Mutating a helical minibinder against a Bacillus AraC family regulator

The most distinctive residue of this site was a glycine at the end of a target helix, where the lack of a side chain left the backbone exposed. The target was an AraC family transcriptional regulator from Bacillus, and the binder was a 67-residue minibinder. All structures and outcomes here were computed rather than measured, so read every effect on binding as a prediction.

Target sequence: MNVNQVKQYSDIRIIEMLQYIQQCCEHITIQEMAEEFNLSQSYLSKYIARKLGKSFREIRQEIRLEKACEMLTGSNSQVDHIAAAVGYQNVEHFIRLFKKNYHLTPHQYRLKNR

Starting binder: SRREEIREKFAHIGRTLERLIRGMLAEMEGKSEKWQARIIRRYGKLFKMLYPVYQEVMEAARELAAQ

Here is the predicted structure of the unmutated complex.
């Protein structure tokens, strides 16, 4: 595809890409991003890392965990349901990631920030 | 020209940031103050992710000013 057209729109496209990741974070893959923005996966992966200083997976993880915080404090949903809703199939993995990033388990976070 | 290139970058970033802010305000509409605060917090994280883009634009502006 036309790499020059992508470069001409680069600053706008990264913000749109971030918005798209936010909207679809529970299921979005690098493949779906590449298709949506008409780019190769290799080019897109490098572009995101260069522009944002973070990988696609790191960005998706941060967004997923932040949406989990919203659900923890804004609803009574069970932790395993929240994990699935934001894109994690393994609740133990989700709890570990959440604790690593917020220094509280999801349950503890809910109690503190309710 | 280089000046026009930088001006276009600023204009593009401004329009895109405006769309992002409009999206946040639309999500907040009709929500309680607590829910609005949660939405603002999430969007704050998104704006922080865009800091390298802001830095790139500011470097270009400094380059022009140094002429």
């Amino acid at each position: 595809m036309n790499v020059n057209q992508v470069k001409q729109y680069s600053d706008i496209r990264i913000i749109e890409m971030l918005q798209y990741i936010q909207q679809c974070c529970e299921h979005i893959t690098i493949q779906e991003m590449a298709e949506e923005f008409n780019l190769s996966q290799s080019y897109l992966s490098k572009y995101i890392a260069r522009k944002l200083g973070k990988s696609f997976r790191e960005i998706r993880q941060e967004i997923r965990l932040e949406k989990a915080c919203e659900m923890l404090t804004g609803s009574n949903s069970q932790v395993d349901h929240i994990a699935a809703a934001v894109g994690y199939q393994n609740v133990e993995h989700f709890i570990r990631l959440f604790k690593k990033n917020y220094h509280l388990t999801p349950h503890q976070y809910r109690l503190k920030n309710r | 020209s280089r000046r026009e290139e930088i001006r276009e970058k600023f204009a593009h970033i401004g329009r895109t940031l405006e769309r992002l802010i409009r999206g946040m305000l639309a999500e907040m509409e009709g929500k309680s103050e607590k829910w609005q605060a949660r939405i603002i917090r999430r969007y704050g994280k998104l704006f922080k992710m865009l800091y390298p883009v802001y830095q790139e634009v500011m470097e270009a502006a400094r380059e022009l000013a140094a002429q």

Each variant was made from the best design so far, called the reference, and compared with it. Mutations were carried forward only when their variant became the reference. The starting design had no reliably modelled position on the target.

1. With Y43W in the binder's second helix, predicted affinity stayed about where it was. Tryptophan kept the position aromatic while enlarging the ring system. Neither design could be placed on the target with confidence, so there were no contacts to compare, and Tyr43 stayed.

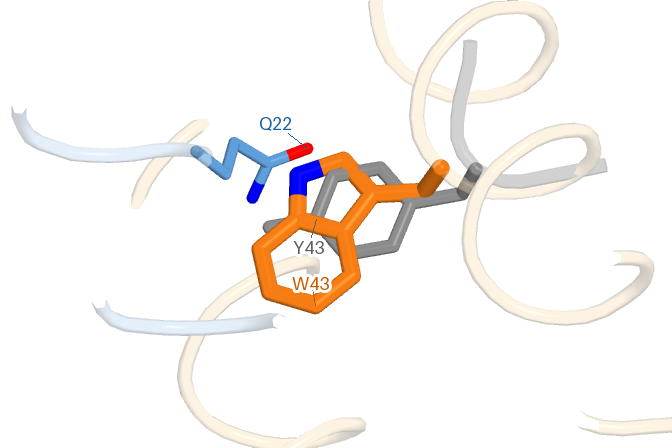
Y43W is shown with target Gln22, with the old side chain in gray, the new one in orange and the target in blue. In every panel, a dashed line is a polar contact in that particular model; only those that persist from model to model count as bonds in the text.

2. Q55E, further along the second helix, was expected to leave the complex essentially unchanged. It replaced a neutral amide with a negative group of similar size. The new glutamate found no lasting partner on the target, which may be why the charge mattered so little.

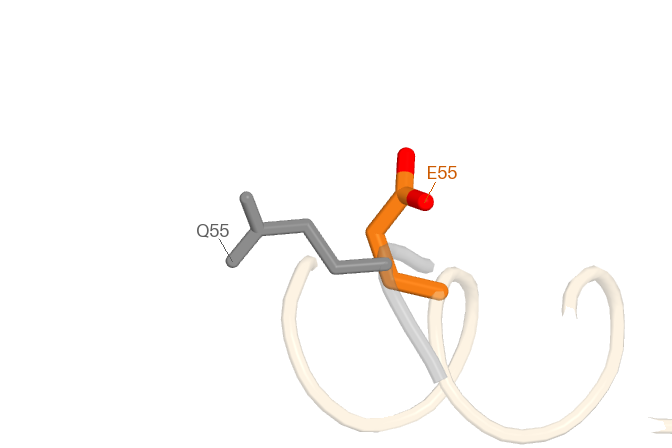
Q55E is shown with no target residue near enough to draw.

3. When L46M was engineered into the second helix, the modelled binder was about as tight a partner as before. Methionine is more flexible than leucine but similarly hydrophobic, so the exchange was conservative. The binding geometry remained uncertain, and the mutation was not kept.

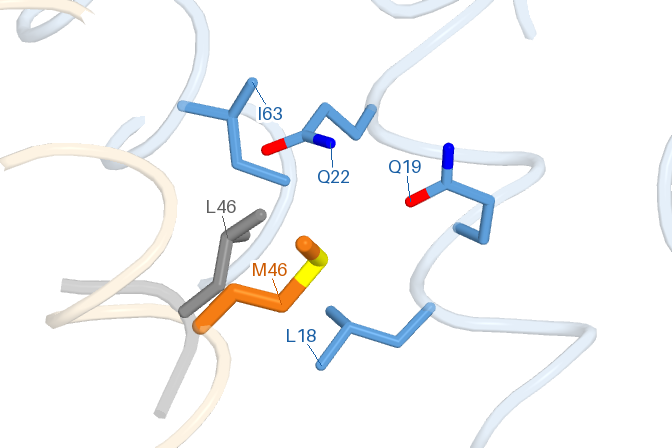
L46M is shown with target Leu18, Gln19, Gln22 and Ile63.

4. For the L50R variant, predicted binding was weaker than that of the reference. A hydrophobic side chain on the second helix became long and positively charged. That may have removed useful nonpolar surface, although neither design had a dependable pose to support the idea.

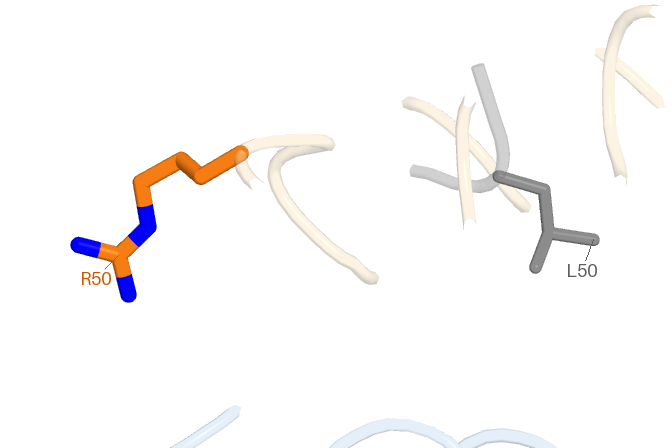
L50R is shown with the old binder laid onto the new pose and no target residue within drawing range.

5. With R38K, early in the second helix, computed affinity fell. Lysine preserved the positive charge and much of the length, but replaced the flat guanidinium group with an amine. No trustworthy contacts were available to explain the difference.

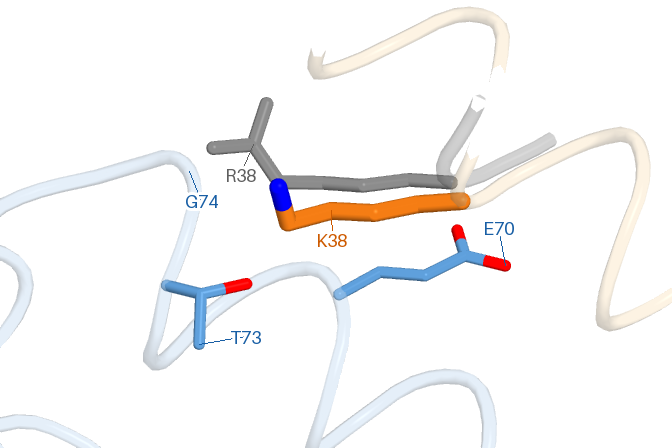
R38K is shown with target Glu70, Thr73 and Gly74.

6. Y43N was expected to weaken the complex. Asparagine could still form hydrogen bonds but lacked a ring. Since tryptophan had been tolerated here, bulk or aromatic surface may have been useful, though the binder's placement was again unresolved.

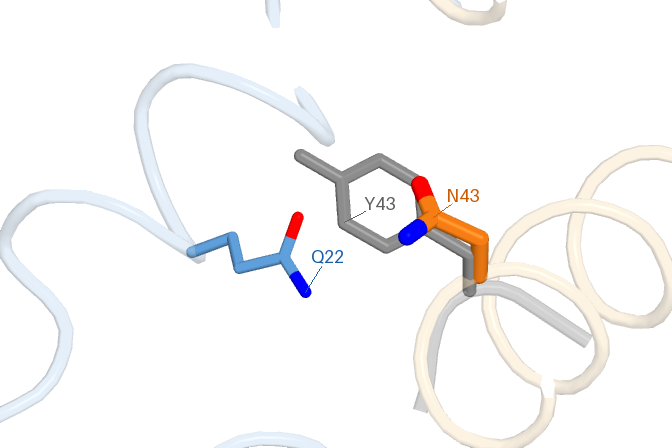
Y43N is shown with target Gln22.

7. When T16V and W35Y were introduced together, the binder was predicted to be much the same partner. Unlike the reference, this variant had definable contacts. Val16, on the first helix, lay against target Ile15 and Glu16, while Tyr35, near the start of the second, rested on target Glu70 and Gly74. These plausible contacts brought no clear advantage, and the reference stood.

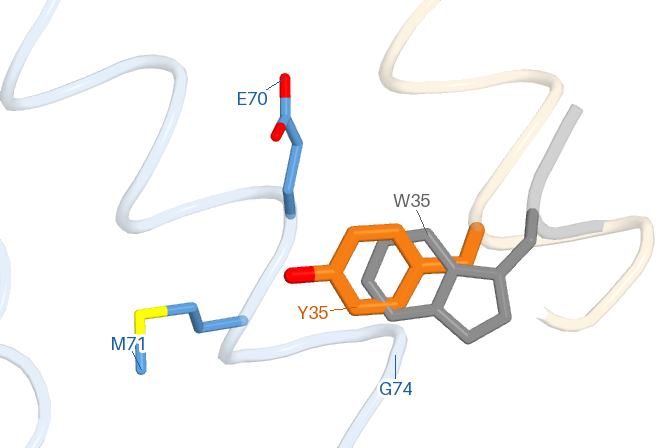
W35Y is shown with target Glu70, Met71 and Gly74.

8. The variant combining H12R and W35R showed weaker computed binding than the reference. Each helix exchanged a ring for a flexible, positively charged side chain. The binder settled into no clear pose, and the loss could not be assigned to either mutation.

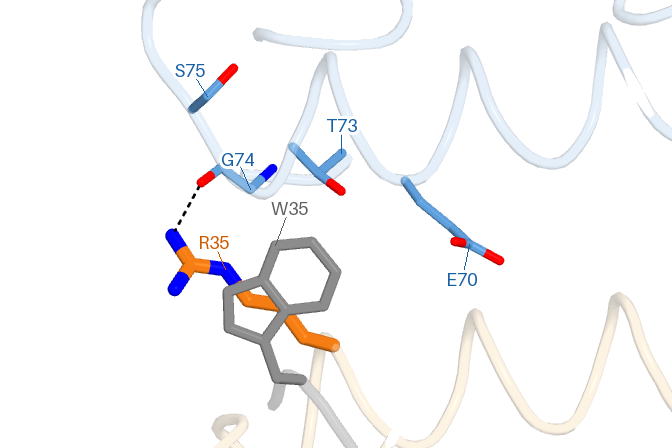
W35R is shown with target Glu70, Thr73, Gly74 and Ser75.

9. With R38A, predicted affinity rose sharply, and this variant became the reference. The previously unplaced binder now had a defined pose, with Ala38 tucked against target Glu70. A positive residue might seem the natural partner for a glutamate, yet both arginine and lysine had fared worse. The likeliest reading was that a long side chain obstructed close approach, whereas a small, helix-favoring alanine allowed it. One turn away, binder Arg42 supplied a salt bridge to that same glutamate.

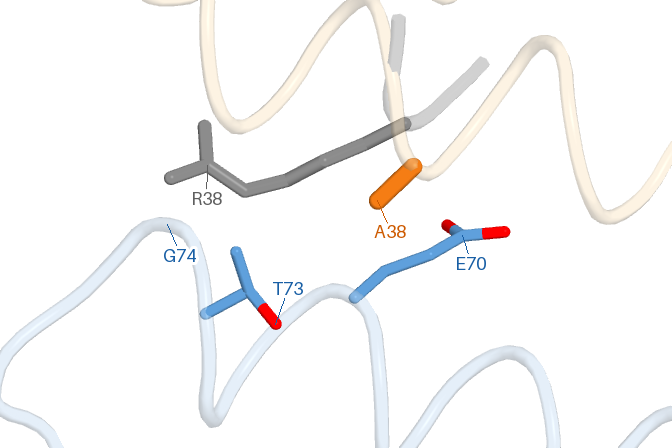
R38A is shown with target Glu70, Thr73 and Gly74.

10. W35E together with Y43W was expected to weaken the complex greatly. In the reference, binder Trp35 covered target Gly74, and binder Tyr43 both leaned on and hydrogen-bonded to target Gln22. The variant lost its defined pose. A flat ring suits the exposed backbone of a glycine, so replacing it with a carboxylate was a plausible cause, but the tyrosine hydroxyl disappeared at the same time.

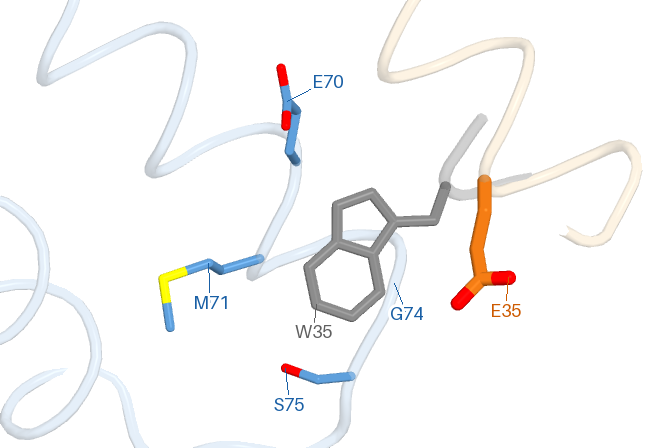
W35E is shown with target Glu70, Met71, Gly74 and Ser75.

11. Once L50H was built in, the modelled binder became a far looser partner. Leu50 had nestled against target Ile15 and Leu18, whereas histidine only grazed target Asp11. The pose shifted, and although binder Thr16 gained contacts, binder Ile13, Lys45 and Met49 came away from target Ile15, Glu66 and Leu18, respectively. This hydrophobic patch apparently suited a nonpolar side chain, consistent with the earlier result for arginine.

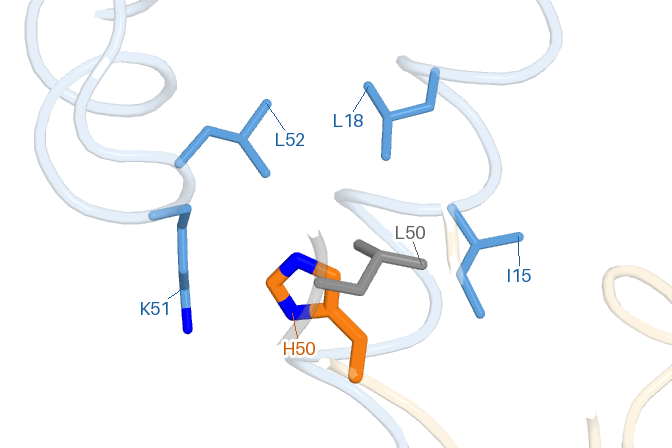
L50H is shown with target Ile15, Leu18, Lys51 and Leu52.

12. In the E56A variant, predicted binding was weaker than in the reference. Glu56, late in the second helix, had formed a salt bridge with target Lys51, and alanine made no persistent contact. Binder Ile13 also lost its packing against target Ile15. Removing the charge pair was the simplest explanation.

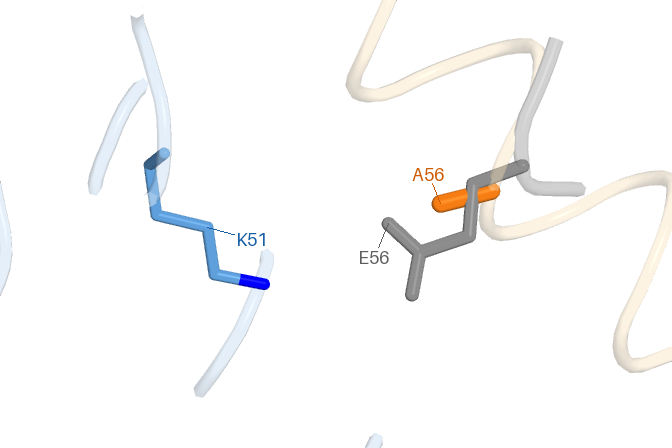
E56A is shown with target Lys51.

13. With Y43T, computed affinity dropped. The short threonine kept neither the hydrogen bond nor the packing that tyrosine had made with target Gln22. Among other adjustments, binder Glu56 came close to the like charge of target Asp11. As with asparagine, a smaller residue seemed a poor substitute for the ring, and threonine's lower helix propensity may have added to the cost.

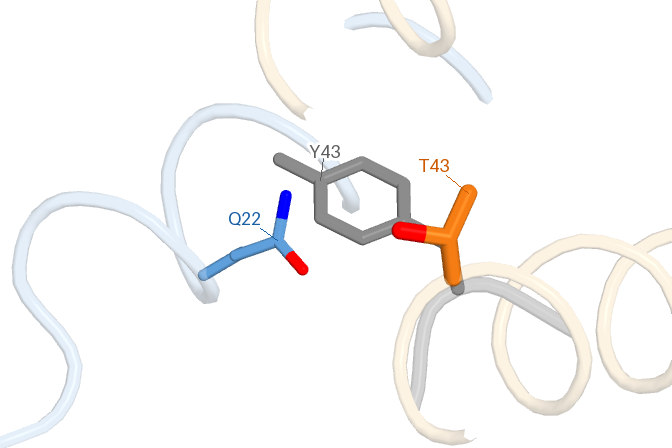
Y43T is shown with target Gln22.

14. The pairing of K9E and W35E was expected to weaken the complex. Lys9, on the first helix, had only brushed target Ile12, and its replacement put a negative charge near target Asp11. Binder Glu35 retained little of tryptophan's contact with target Gly74, and binder Val53 left target Ile14. Repulsion and lost packing could both have contributed.

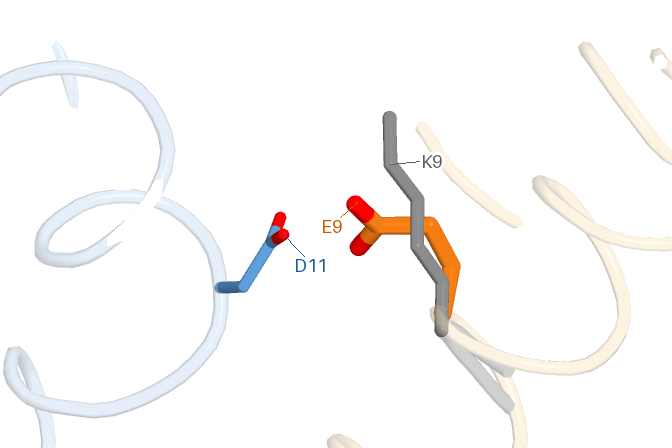
K9E is shown with target Asp11, with the old binder laid onto the new pose.

15. When R42E and E56Y were engineered in, the binder was predicted to be a much looser partner. Arg42 had hydrogen-bonded to target Gln22 and stretched across target Glu66, Lys67 and Glu70, forming a salt bridge with the last. Reversing its charge presumably set acid against acid, while tyrosine could not preserve binder Glu56's salt bridge to target Lys51. No reliable pose remained, and the two effects could not be separated.

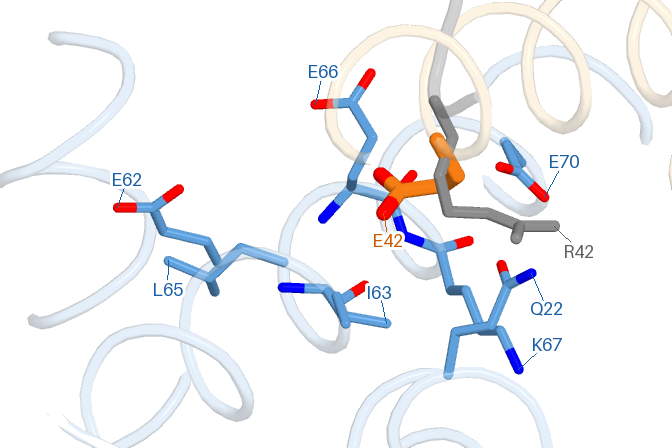
R42E is shown with target Gln22, Glu62, Ile63, Leu65, Glu66, Lys67 and Glu70, with the variant laid onto the earlier design's pose.

16. For the variant carrying H12I and I13W on the first helix, modelled binding was on par with the reference. Binder Ile12 lay against the target's own Ile12, as histidine had. Binder Trp13 kept the contact with target Ile15 and extended to target Asp11. The extra hydrophobic bulk gave no evident return, and neither mutation was retained.

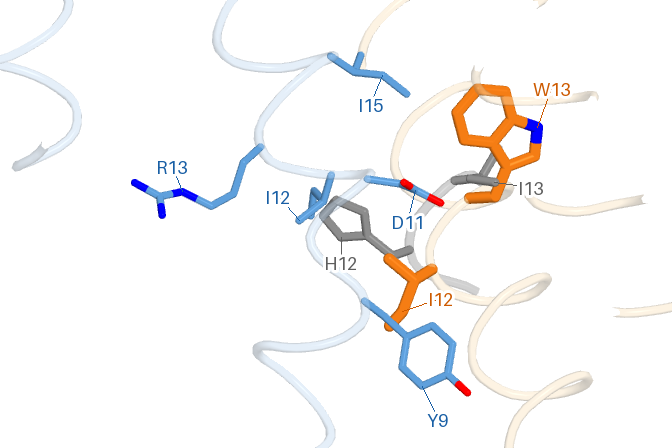
H12I and I13W are shown with target Tyr9, Asp11, Ile12, Arg13 and Ile15.

17. With K9E and T16V, predicted affinity rose by a large margin, and both joined R38A in the new reference. Binder position 9 went from a glancing contact with target Ile12 to no steady contact. Binder Thr16 had rested on target Ile15, whereas valine, with a methyl in place of the hydroxyl, sat against target Ile12 and Glu16. The pose shifted, letting binder Ser32 hydrogen-bond to the backbone of target Gly74 and binder Trp35 reach target Met71. Binder Arg42 and Tyr43 gave up their hydrogen bonds to target Gln22, though the arginine now packed against it. Better nonpolar packing may have encouraged this arrangement, but neither mutation was tested alone, and each had appeared earlier in another combination without a gain.

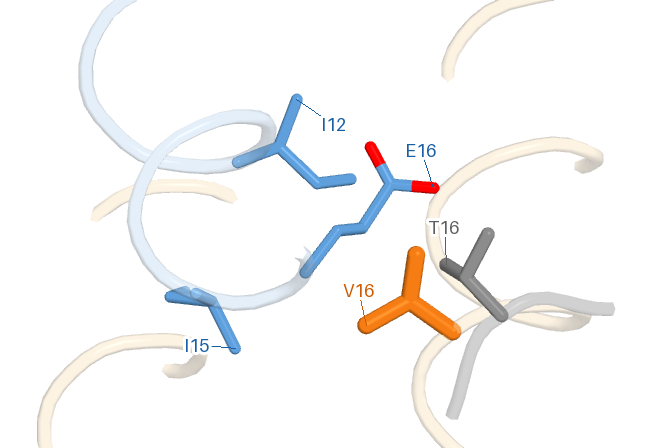
T16V is shown with target Ile12, Ile15 and Glu16, with the old binder laid onto the new pose.

18. L46V with A60Q was expected to weaken the complex severely. Binder Leu46 had fitted against target Leu18 and Gln19, while valine met Leu18 and Gln22 in a shifted pose. Hydrogen bonds from binder His12, Arg19 and Ser32 were lost, despite new contacts elsewhere. Near the end of the second helix, Ala60 had lacked a regular partner, and glutamine only skimmed target Gln8. The shorter, beta-branched valine was therefore the likelier cause, although it was not isolated.

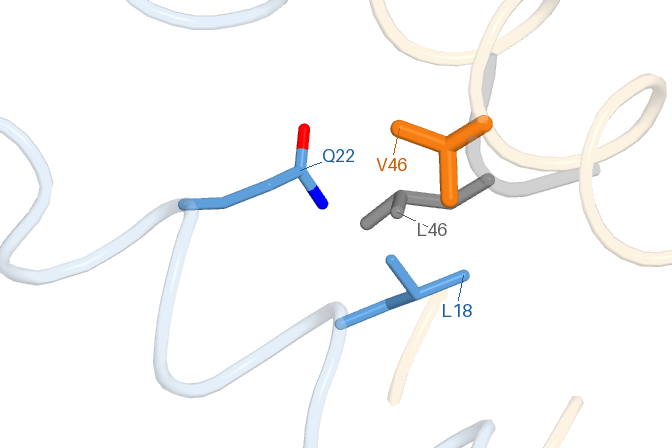
L46V is shown with target Leu18 and Gln22, with the old binder laid onto the new pose.

19. Once E9P and R19W were placed in the first helix, the modelled binder was a far looser partner. Binder Arg19 had made a salt bridge with target Glu16 and a backbone hydrogen bond to target Gln19, and tryptophan merely lay against those residues. The pose moved, restoring the hydrogen bonds to target Gln22 but breaking those from binder His12 and Ser32. Proline, like the glutamate before it, had no consistent target contact, but it could have distorted the helix. Either mutation might have been responsible.

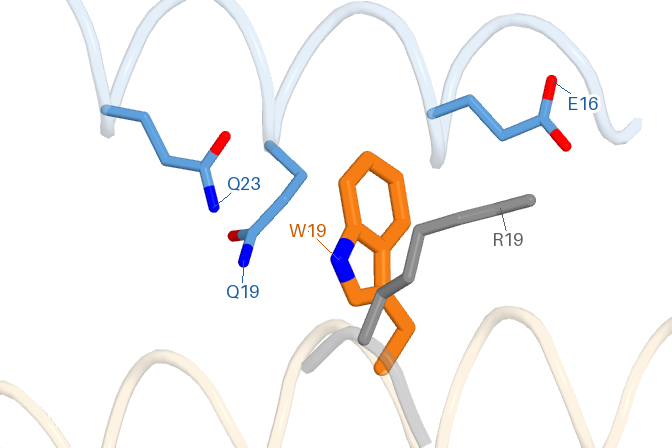
R19W is shown with target Glu16, Gln19 and Gln23.

The best design overall was variant 17, carrying K9E, T16V and R38A. Its predicted binding was far better than that of the start, and its interface was modelled with confidence.

Final binder: SRREEIREEFAHIGRVLERLIRGMLAEMEGKSEKWQAAIIRRYGKLFKMLYPVYQEVMEAARELAAQ

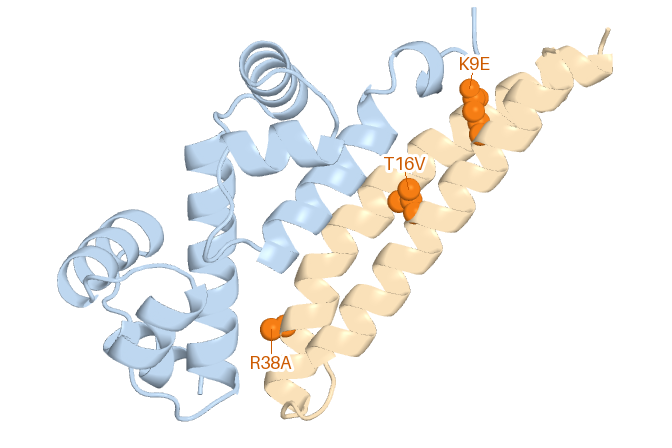
The whole final complex is shown with the target in pale blue, the binder in pale orange and the side chains that differ from the start as orange spheres.

For this target, the predictions favored nonpolar side chains over the patch formed by target Ile12, Ile15 and Leu18. Binder Ile13, Val16, Leu46, Met49 and Leu50 covered it, with binder His12 and Arg19 making polar contacts to target Glu16 alongside. Against the target helix bearing Glu70, they favored a small residue at binder position 38, the clearest gain from a single mutation. The positive charges sat further along, where binder Arg42 and Lys45 paired with target Glu70 and Glu66. At that helix's end, the broad ring of binder Trp35 covered target Gly74, while binder Ser32 and Lys34 hydrogen-bonded to nearby target backbone.

The predictions disfavored long positive side chains at binder position 38, polar or charged ones at 50, and small polar replacements for Tyr43. Removing binder Glu56 also hurt, although its salt bridge, like Tyr43's hydrogen bond, belonged to the earlier pose. On the less certain evidence of paired mutations, they also argued against a charge at 35, an acid at 42, a shorter branched residue at 46, proline at 9 and the loss of arginine at 19.